# An antibody Fv against a stress-response A/B barrel protein

The target, a stress-response A/B barrel domain-containing protein from Schizophyllaceae, has this sequence: MPVAHIITFKLKEDVDLPAARKLFERVYEFKEICKKPDGTTYVKAIRGGKQVTEGLLGQLAKGWEYAFLFAFEFTTDLEYFLLKDPEHQKFAADFRPLLADAIALTFEDRAFE

The starting Fv, with heavy chain (HC) and light chain (LC), is: VH: QVQLLESGGKLVKPGGSLRLSCAASGFTISDYSMIWIRQAPGKGLEWISYIGKRRGTTIYADSLMGRFTISRDNAKNSLYLQMNSLRTEDTAVYYCARVDFEYNSDGVGTNTLYHWGQGTLVTVSS VL: DIVMTQSPLSLPVTPGEPASISCRSSQSPLSLLFPPEIEWYLQKPGQSPQLLIYLVSNRASGVPDRFSGSGSGTDFTLKISRVEAEDAGVYYCMQIDGYRRTFGGGTKVEIK

Structure prediction before any mutation:
């Protein structure tokens, strides 16, 4: 089943913003560099950016600052991405010191029960 | 050159109030996030509060139950901790510390606590 | 809330011998997605704490190379390859979770 993974987050006030932008640019490389042991790529889509802050859309965001959405063909691919993929693991370790808070949401399309 | 000096610790009765000060020298306090950490006699370290350099975000340890307020006065280059409804469990040496953002050799940014004050003792006793 | 469990509580060491201190973190939601941000501190008698290790394994400026940090998941270790007299004091691990910081209970290293 196709699965979506959404992460939203806030940066620490201490963060050097150029350091954060450098890491955001690395996220878009995952489609090319994240590979299973057999050498196949498996991250199907990446979208992300800074939360729109103007008007109602900003008010609805409740202070969350950034979001990324990832799409995978199978839940096992998402599990590999999060738990085993060395490129993701390196990224996650580099990014953690910049985070004030994060929420992750994961769902299969049209799965309501 | 970077120095932090806490003051204001003294003996107070339970239920009382006290304001601690942390005077910064060798740097401008508004350029850095700052924290308070305490250490009860013979015990370990406990983080208690944070104030952010850009937005002034304040965060407190849940154990404080809303009784303390961190603030700063940029004109006096000083950090404060207002302590209300003091309990015997609040007896501790109180340290202030500066949050530094550093890059390691691989270019990874992180926050560290290189600079601490010497601490000021608060005693809460009948 | 994060809990940091440190062992041993007391560690008598002969000068020149190795020492090892363990720290275990309870899991937090953020730690499920990102590796924990771990630091180690030394508090010598009568002094304020001083940073030894940041980001699990990076030595702070001026820290001798006999100190090393390692670990992953929930388990972290500080090692001293050859203990010297000036290494006496209380060692604390600490986890950063956003703005929040949680210290371990401390390990008192005593020189025999």
């Amino acid at each position: 089943m196709p699965v979506a993974h959404i992460i939203t987050f806030k940066l620490k006030e201490d963060v050097d913003l150029p350091a954060a932008r450098k890491l955001f640019e690395r996220v878009y490389e995952f489609k090319e560099i994240c590979k299973k042991p057999d050498g196949t790529t498996y991250v199907k889509a990446i979208r992300g950016g800074k939360q729109v802050t103007e008007g109602l859309l900003g008010q609805l965001a409740k202070g969350w600052e950034y979001a990324f959405l990832f799409a995978f063909e199978f839940t096992t691919d998402l599990e590999y991405f999060l738990l085993k993929d060395p490129e993701h693991q390196k990224f996650a370790a580099d990014f953690r010191p910049l985070l004030a808070d994060a929420i992750a949401l994961t769902f299969e399309d049209r799965a309501f029960e | 050159q970077v120095q932090l000096l806490e003051s204001g610790g003294k003996l107070v009765k339970p239920g009382g109030s006290l304001r601690l000060s942390c005077a910064a020298s060798g740097f401008t306090i508004s350029d850095y996030s700052m924290i308070w950490i305490r250490q009860a006699p013979g015990k370990g370290l406990e983080w208690i509060s944070y104030i952010g350099k850009r937005r002034g975000t304040t965060i407190y340890a849940d154990s404080l139950m809303g009784r303390f307020t961190i603030s700063r006065d940029n004109a006096k280059n000083s950090l404060y901790l207002q302590m209300n409804s003091l309990r015997t469990e609040d007896t501790a040496v109180y340290y202030c510390a500066r949050v530094d953002f550093e890059y390691n050799s691989d270019g990874v940014g992180t926050n560290t606590l290189y600079h601490w004050g010497q601490g000021t003792l608060v005693t809460v006793s009948s | 809330d994060i809990v940091m469990t440190q062992s041993p509580l007391s560690l008598p060491v002969t000068p020149g011998e190795p020492a090892s201190i363990s720290c275990r973190s309870s899991q937090s939601p953020l730690s499920l997605l990102f590796p924990p941000e771990i630091e180690w501190y030394l508090q010598k008698p009568g002094q304020s704490p001083q940073l030894l290790i940041y980001l699990v394994s990076n030595r702070a400026s001026g820290v001798p190379d006999r100190f090393s940090g390692s670990g992953s998941g929930t388990d972290f270790t500080l090692k001293i390859s050859r203990v010297e007299a000036e290494d006496a004091g209380v060692y604390y691990c600490m986890q950063i979770d956003g703005y929040r910081r949680t210290f371990g209970g401390g390990t008192k290293v005593e020189i025999k």

Numbering is sequential along each chain. Binder residues carry HC or LC, and all others belong to the target. Every structure here is a model, and every binding verdict is a prediction drawn from it, not a measurement.

The site has two main parts. A charged loop containing K12, E13 and D14 meets mostly the HC. A helical stretch from A92 to L98, with nearby strand residues such as I7 and A102, faces LC CDR1 and part of HC CDR3. Each mutant is made from the current lead and compared with it.

## HC CDR2 and the charged loop

Does the HC G52->Y mutant hold onto the target as well as the starting design?

Result: No, it is predicted to hold far less well. HC G52 only grazes E13, and the tyrosine mutant yields no reliable pose. A ring probably cannot fit where glycine lets the two loops approach.

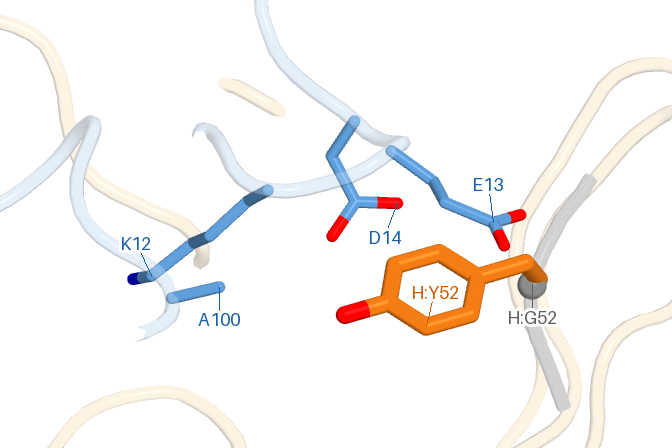
HC G52->Y is laid onto the earlier pose near K12, E13 and D14, with the old side chain gray, the new one orange and target residues blue. In every panel, a dashed line is a polar contact in that particular model; only those that persist from model to model count as bonds in the text.

What verdict would you give HC G52->R?

Result: Very unfavourable; predicted binding falls sharply. Arginine might seem to suit the acidic E13, but again no dependable pose emerges. With both large residues failing, space probably matters more here than charge.

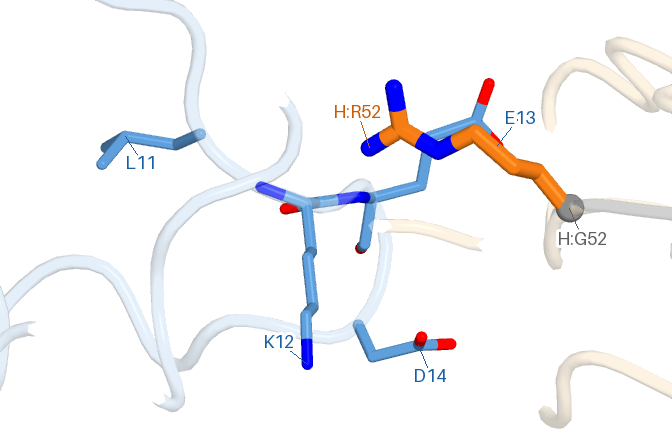
HC G52->R is overlaid on the earlier pose beside L11, K12, E13 and D14.

## LC CDR1 and CDR3

Should you expect LC F34->W to leave binding intact, or change it?

Result: Change it, much for the worse, by prediction. LC F34 nestles against I7, A92, F95, R96 and L99, a largely hydrophobic patch. The tryptophan mutant cannot be placed with confidence, perhaps because its ring is too large.

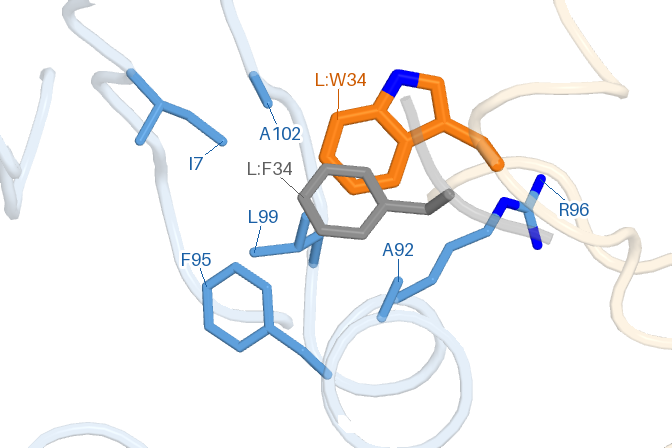
LC F34->W is shown with I7, A92, F95, R96 and L99.

Does the LC G98->H mutant keep its grip?

Result: No, its modelled grip is far weaker. LC G98 brushes K12, L99 and A100, and histidine gives no trustworthy pose. These light contacts may reflect a gap too narrow for a ring.

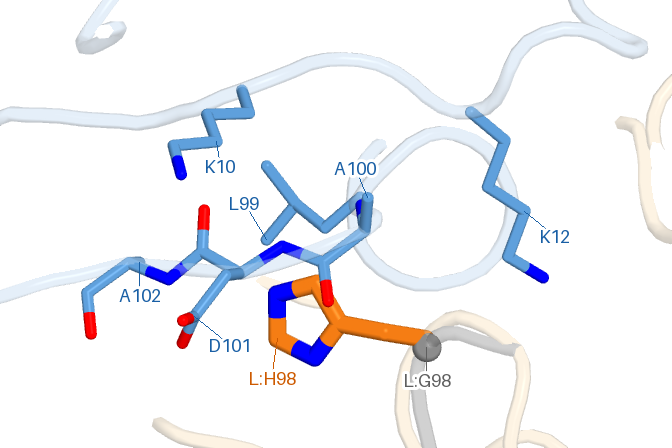
LC G98->H is superposed on the earlier pose near K12, L99 and A100.

How would you judge LC Y99->E?

Result: Favourable; predicted binding goes up. Tyrosine lies against K12 and A100 and hydrogen-bonds to the E13 backbone, whereas glutamate keeps only the hydrogen bond. Elsewhere, HC K53 and HC F101 gain contacts with D14, and HC N111 with K12, while HC R54 and HC T57 each lose a hydrogen bond. A negative charge near K12 may help, though no salt bridge from the glutamate appears. This mutant becomes the current lead.

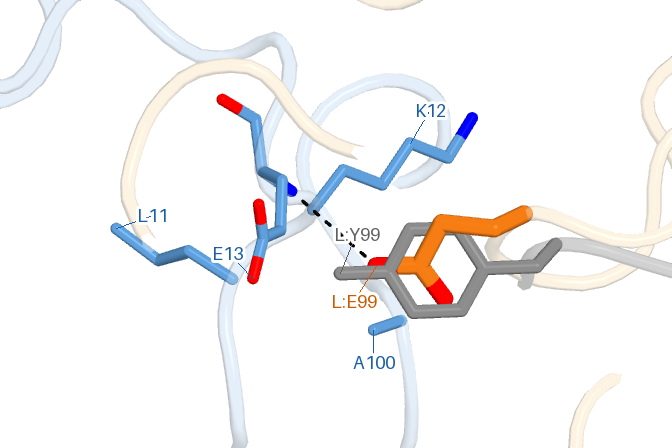
LC Y99->E is shown with L11, K12, E13 and A100.

## HC CDR3 and LC CDR1 along the helices

Will HC T110->S alter binding?

Result: No, predicted binding stays about the same. In the current lead, HC T110 has no lasting target contact, and serine just skims P97. HC Y103 gains a hydrogen bond to D16 as HC K53 and HC F101 lose contacts with D14. The threonine methyl seems to matter little, and the lead is unchanged.

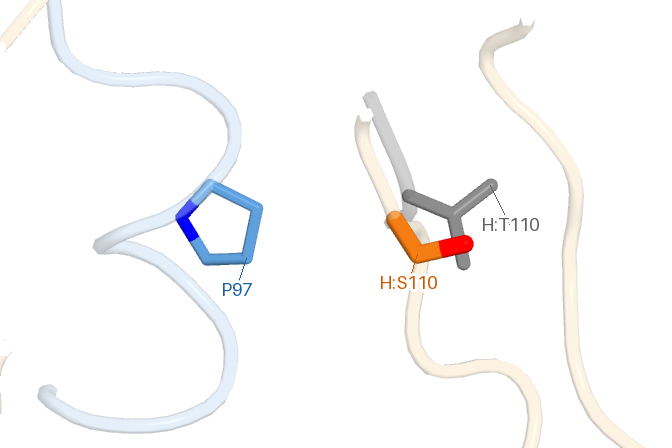
HC T110->S is shown beside P97.

Does the LC F34->G mutant hold on as well as the current lead?

Result: Yes, about as well in the model. Glycine gives up the ring's packing and only brushes A92 and R96. However, LC L33 now reaches I7, and LC L30 and HC R55 gain hydrogen bonds to R96 and the L11 backbone, respectively, although HC K53 and HC N111 lose contacts. Neighbours may compensate for the missing ring. The lead keeps phenylalanine.

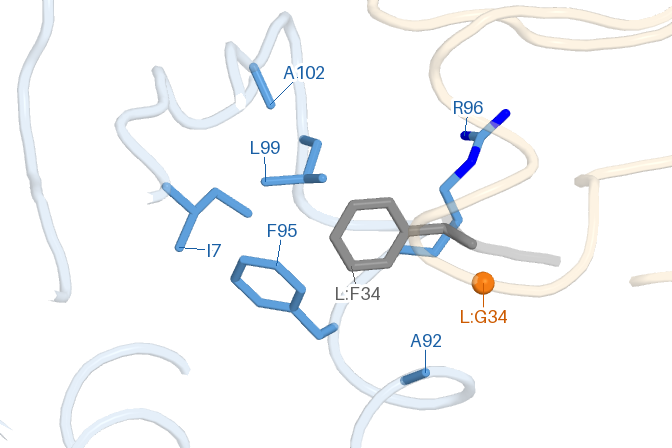
LC F34->G is shown with I7, A92, F95, R96 and L99.

What is your verdict on LC P35->D?

Result: Strongly unfavourable; computed binding drops steeply. Proline rests on A92 and A93, while aspartate makes only a backbone hydrogen bond to R96. LC L30 also loses its hold on R96, D101 and A102. Proline probably both shapes the loop and suits the nonpolar alanines.

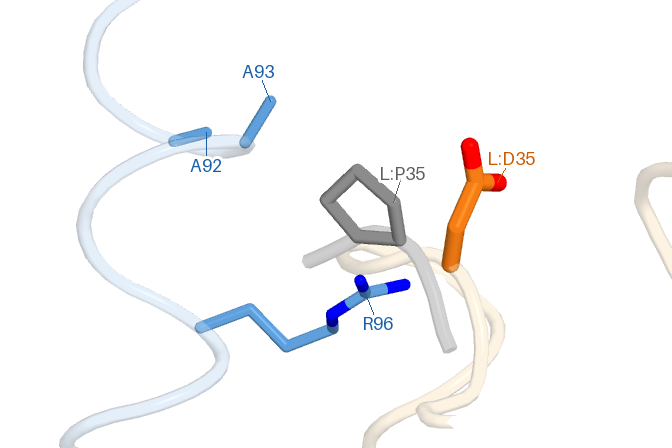
LC P35->D is shown with A92, A93 and R96.

Would HC F101->S preserve binding, or shift it?

Result: Shift it, far downward, in the prediction. The ring sits against D14, V15 and L98, whereas serine makes no stable contact. HC K53 and HC V99 also lose contacts with D14, and HC R54 its bond to the K12 backbone. The ring likely supports the surrounding interface.

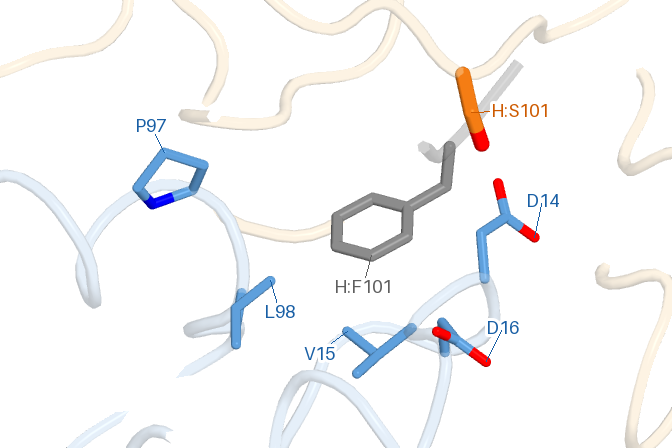
HC F101->S is shown with D14, V15, D16, P97 and L98.

Does the HC Y103->F mutant bind as well as the lead?

Result: Yes, it is expected to bind about equally. Tyrosine contacts A19, and phenylalanine contacts both A19 and L98. The hydroxyl appears dispensable, but the mutation is not carried forward.

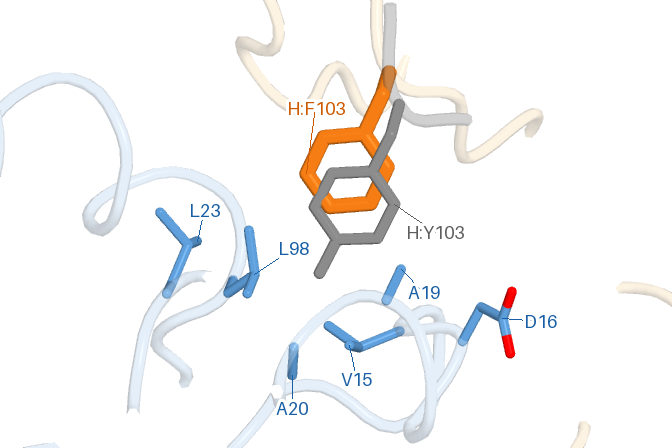
HC Y103->F is shown with D16, A19, A20 and L98.

How would you rate LC F34->Q?

Result: Very unfavourable; predicted binding plunges. The ring's contacts around I7, F95 and L99 give way to a model with no reliable pose. Since glycine is tolerated, lost packing alone is an unlikely cause. Placing a polar amide against this greasy patch may be the greater cost.

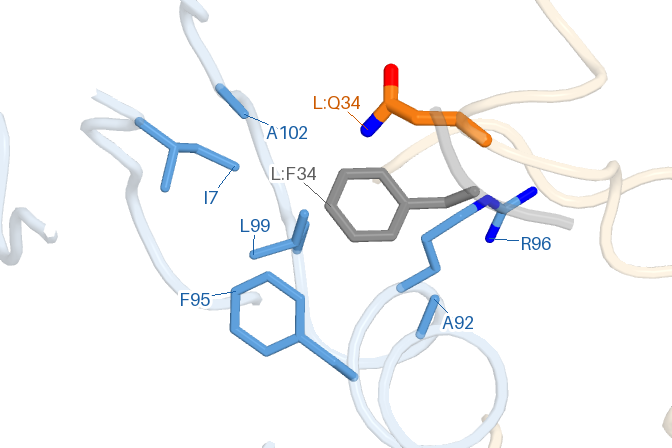
LC F34->Q is shown with I7, A92, F95, R96 and L99.

Should you expect LC F34->W to change binding now that the lead carries LC E99?

Result: Yes, for the worse, according to the model. This time tryptophan is placed and touches the same residues as phenylalanine, but LC L30 loses A102 and HC N111 loses K12. The extra bulk may nudge other contacts apart.

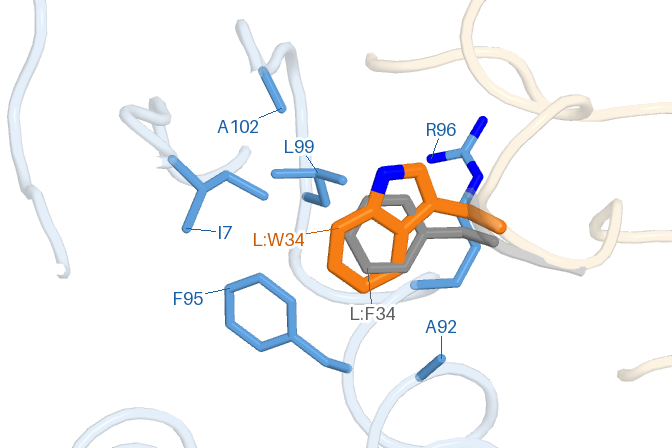
LC F34->W is shown with I7, F95, R96, L99 and A102.

## LC CDR1 around R96

Does the LC S31->D mutant hold onto the target as well as before?

Result: Yes, and it is predicted to hold better. Serine has no consistent contact, but aspartate forms a salt bridge with R96, and the LC F34 backbone gains a hydrogen bond to the same arginine. The new pairing apparently outweighs the loss of the LC E37 salt bridge to R96 and of packing by LC L30 on R96 and HC N111 on K12. This mutant becomes the current lead.

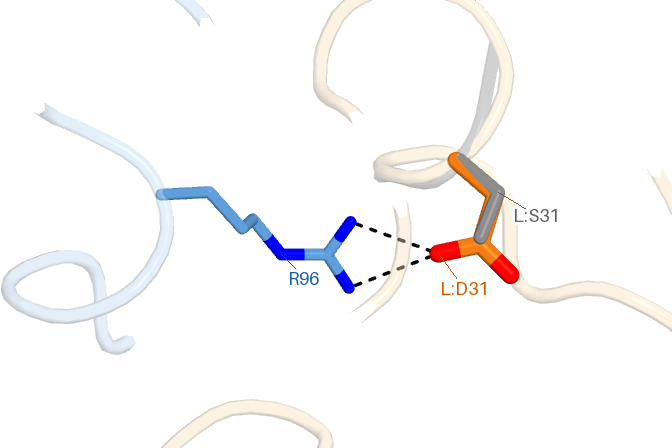
LC S31->D is shown beside R96.

What verdict would you give LC P36->R?

Result: Unfavourable; modelled binding goes down. Both residues only graze R96, and HC N111 regains K12, so the contacts do not explain the decline. Repulsion from R96 or a looser loop could be responsible.

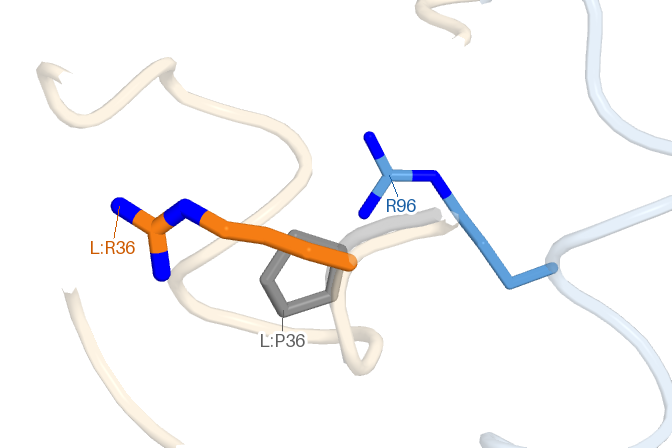
LC P36->R is shown beside R96.

## HC CDR2 beside D14

Should HC K53->S leave binding intact, or change it?

Result: Leave it about intact, by prediction. Lysine lies against D14 and hydrogen-bonds to its backbone. Serine also bonds to D14, and through its own backbone to E13. HC Y103 gains a bond to D16 and LC E37 regains its R96 salt bridge, while HC Y50, HC T57 and HC N111 lose contacts. The exchanges seem to balance, and the lead keeps lysine.

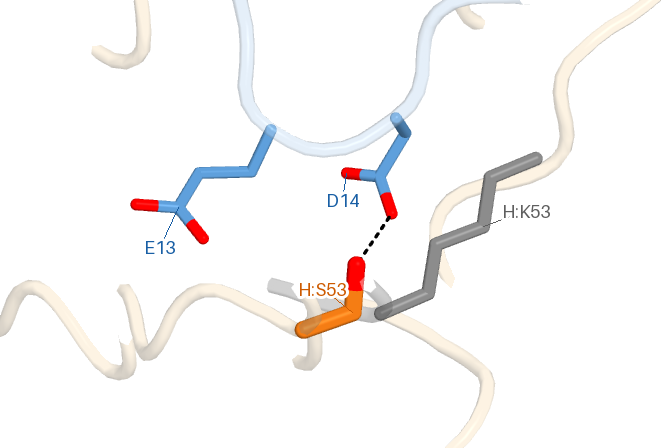
HC K53->S is shown with E13 and D14.

## The overall lead

The best design carries LC Y99->E and LC S31->D: VH: QVQLLESGGKLVKPGGSLRLSCAASGFTISDYSMIWIRQAPGKGLEWISYIGKRRGTTIYADSLMGRFTISRDNAKNSLYLQMNSLRTEDTAVYYCARVDFEYNSDGVGTNTLYHWGQGTLVTVSS VL: DIVMTQSPLSLPVTPGEPASISCRSSQSPLDLLFPPEIEWYLQKPGQSPQLLIYLVSNRASGVPDRFSGSGSGTDFTLKISRVEAEDAGVYYCMQIDGERRTFGGGTKVEIK

It is predicted to bind far better than the starting design, with moderate confidence in the modelled interface.

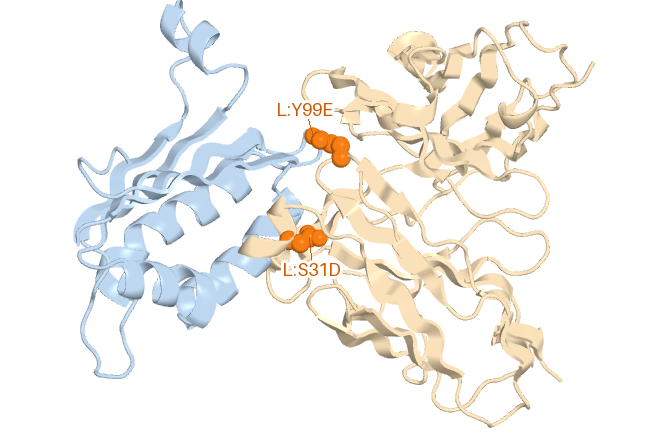
The whole final complex shows the target in pale blue, the binder in pale orange and the side chains that differ from the start as orange spheres.

## What this target wants

At the charged loop, the predictions favor hydrogen bonds to E13 and D14 from HC S33, HC Y50 and HC CDR2, with HC R55 pairing with E13 and E65. Beside them, they favor the ring of HC F101 against V15 and L98. They also favor acidic residues near the target's positive charges: LC D31 and LC D97 at R96, and LC E37 and LC E99 near K12.

On the hydrophobic patch, the models favor keeping LC P35, and either phenylalanine or glycine at LC 34. Conservative changes at HC 103 and HC 110, and serine at HC 53, make little predicted difference. The predictions argue against bulky replacements for HC G52 and LC G98, tryptophan or glutamine at LC 34, aspartate at LC 35, arginine at LC 36 and serine at HC 101.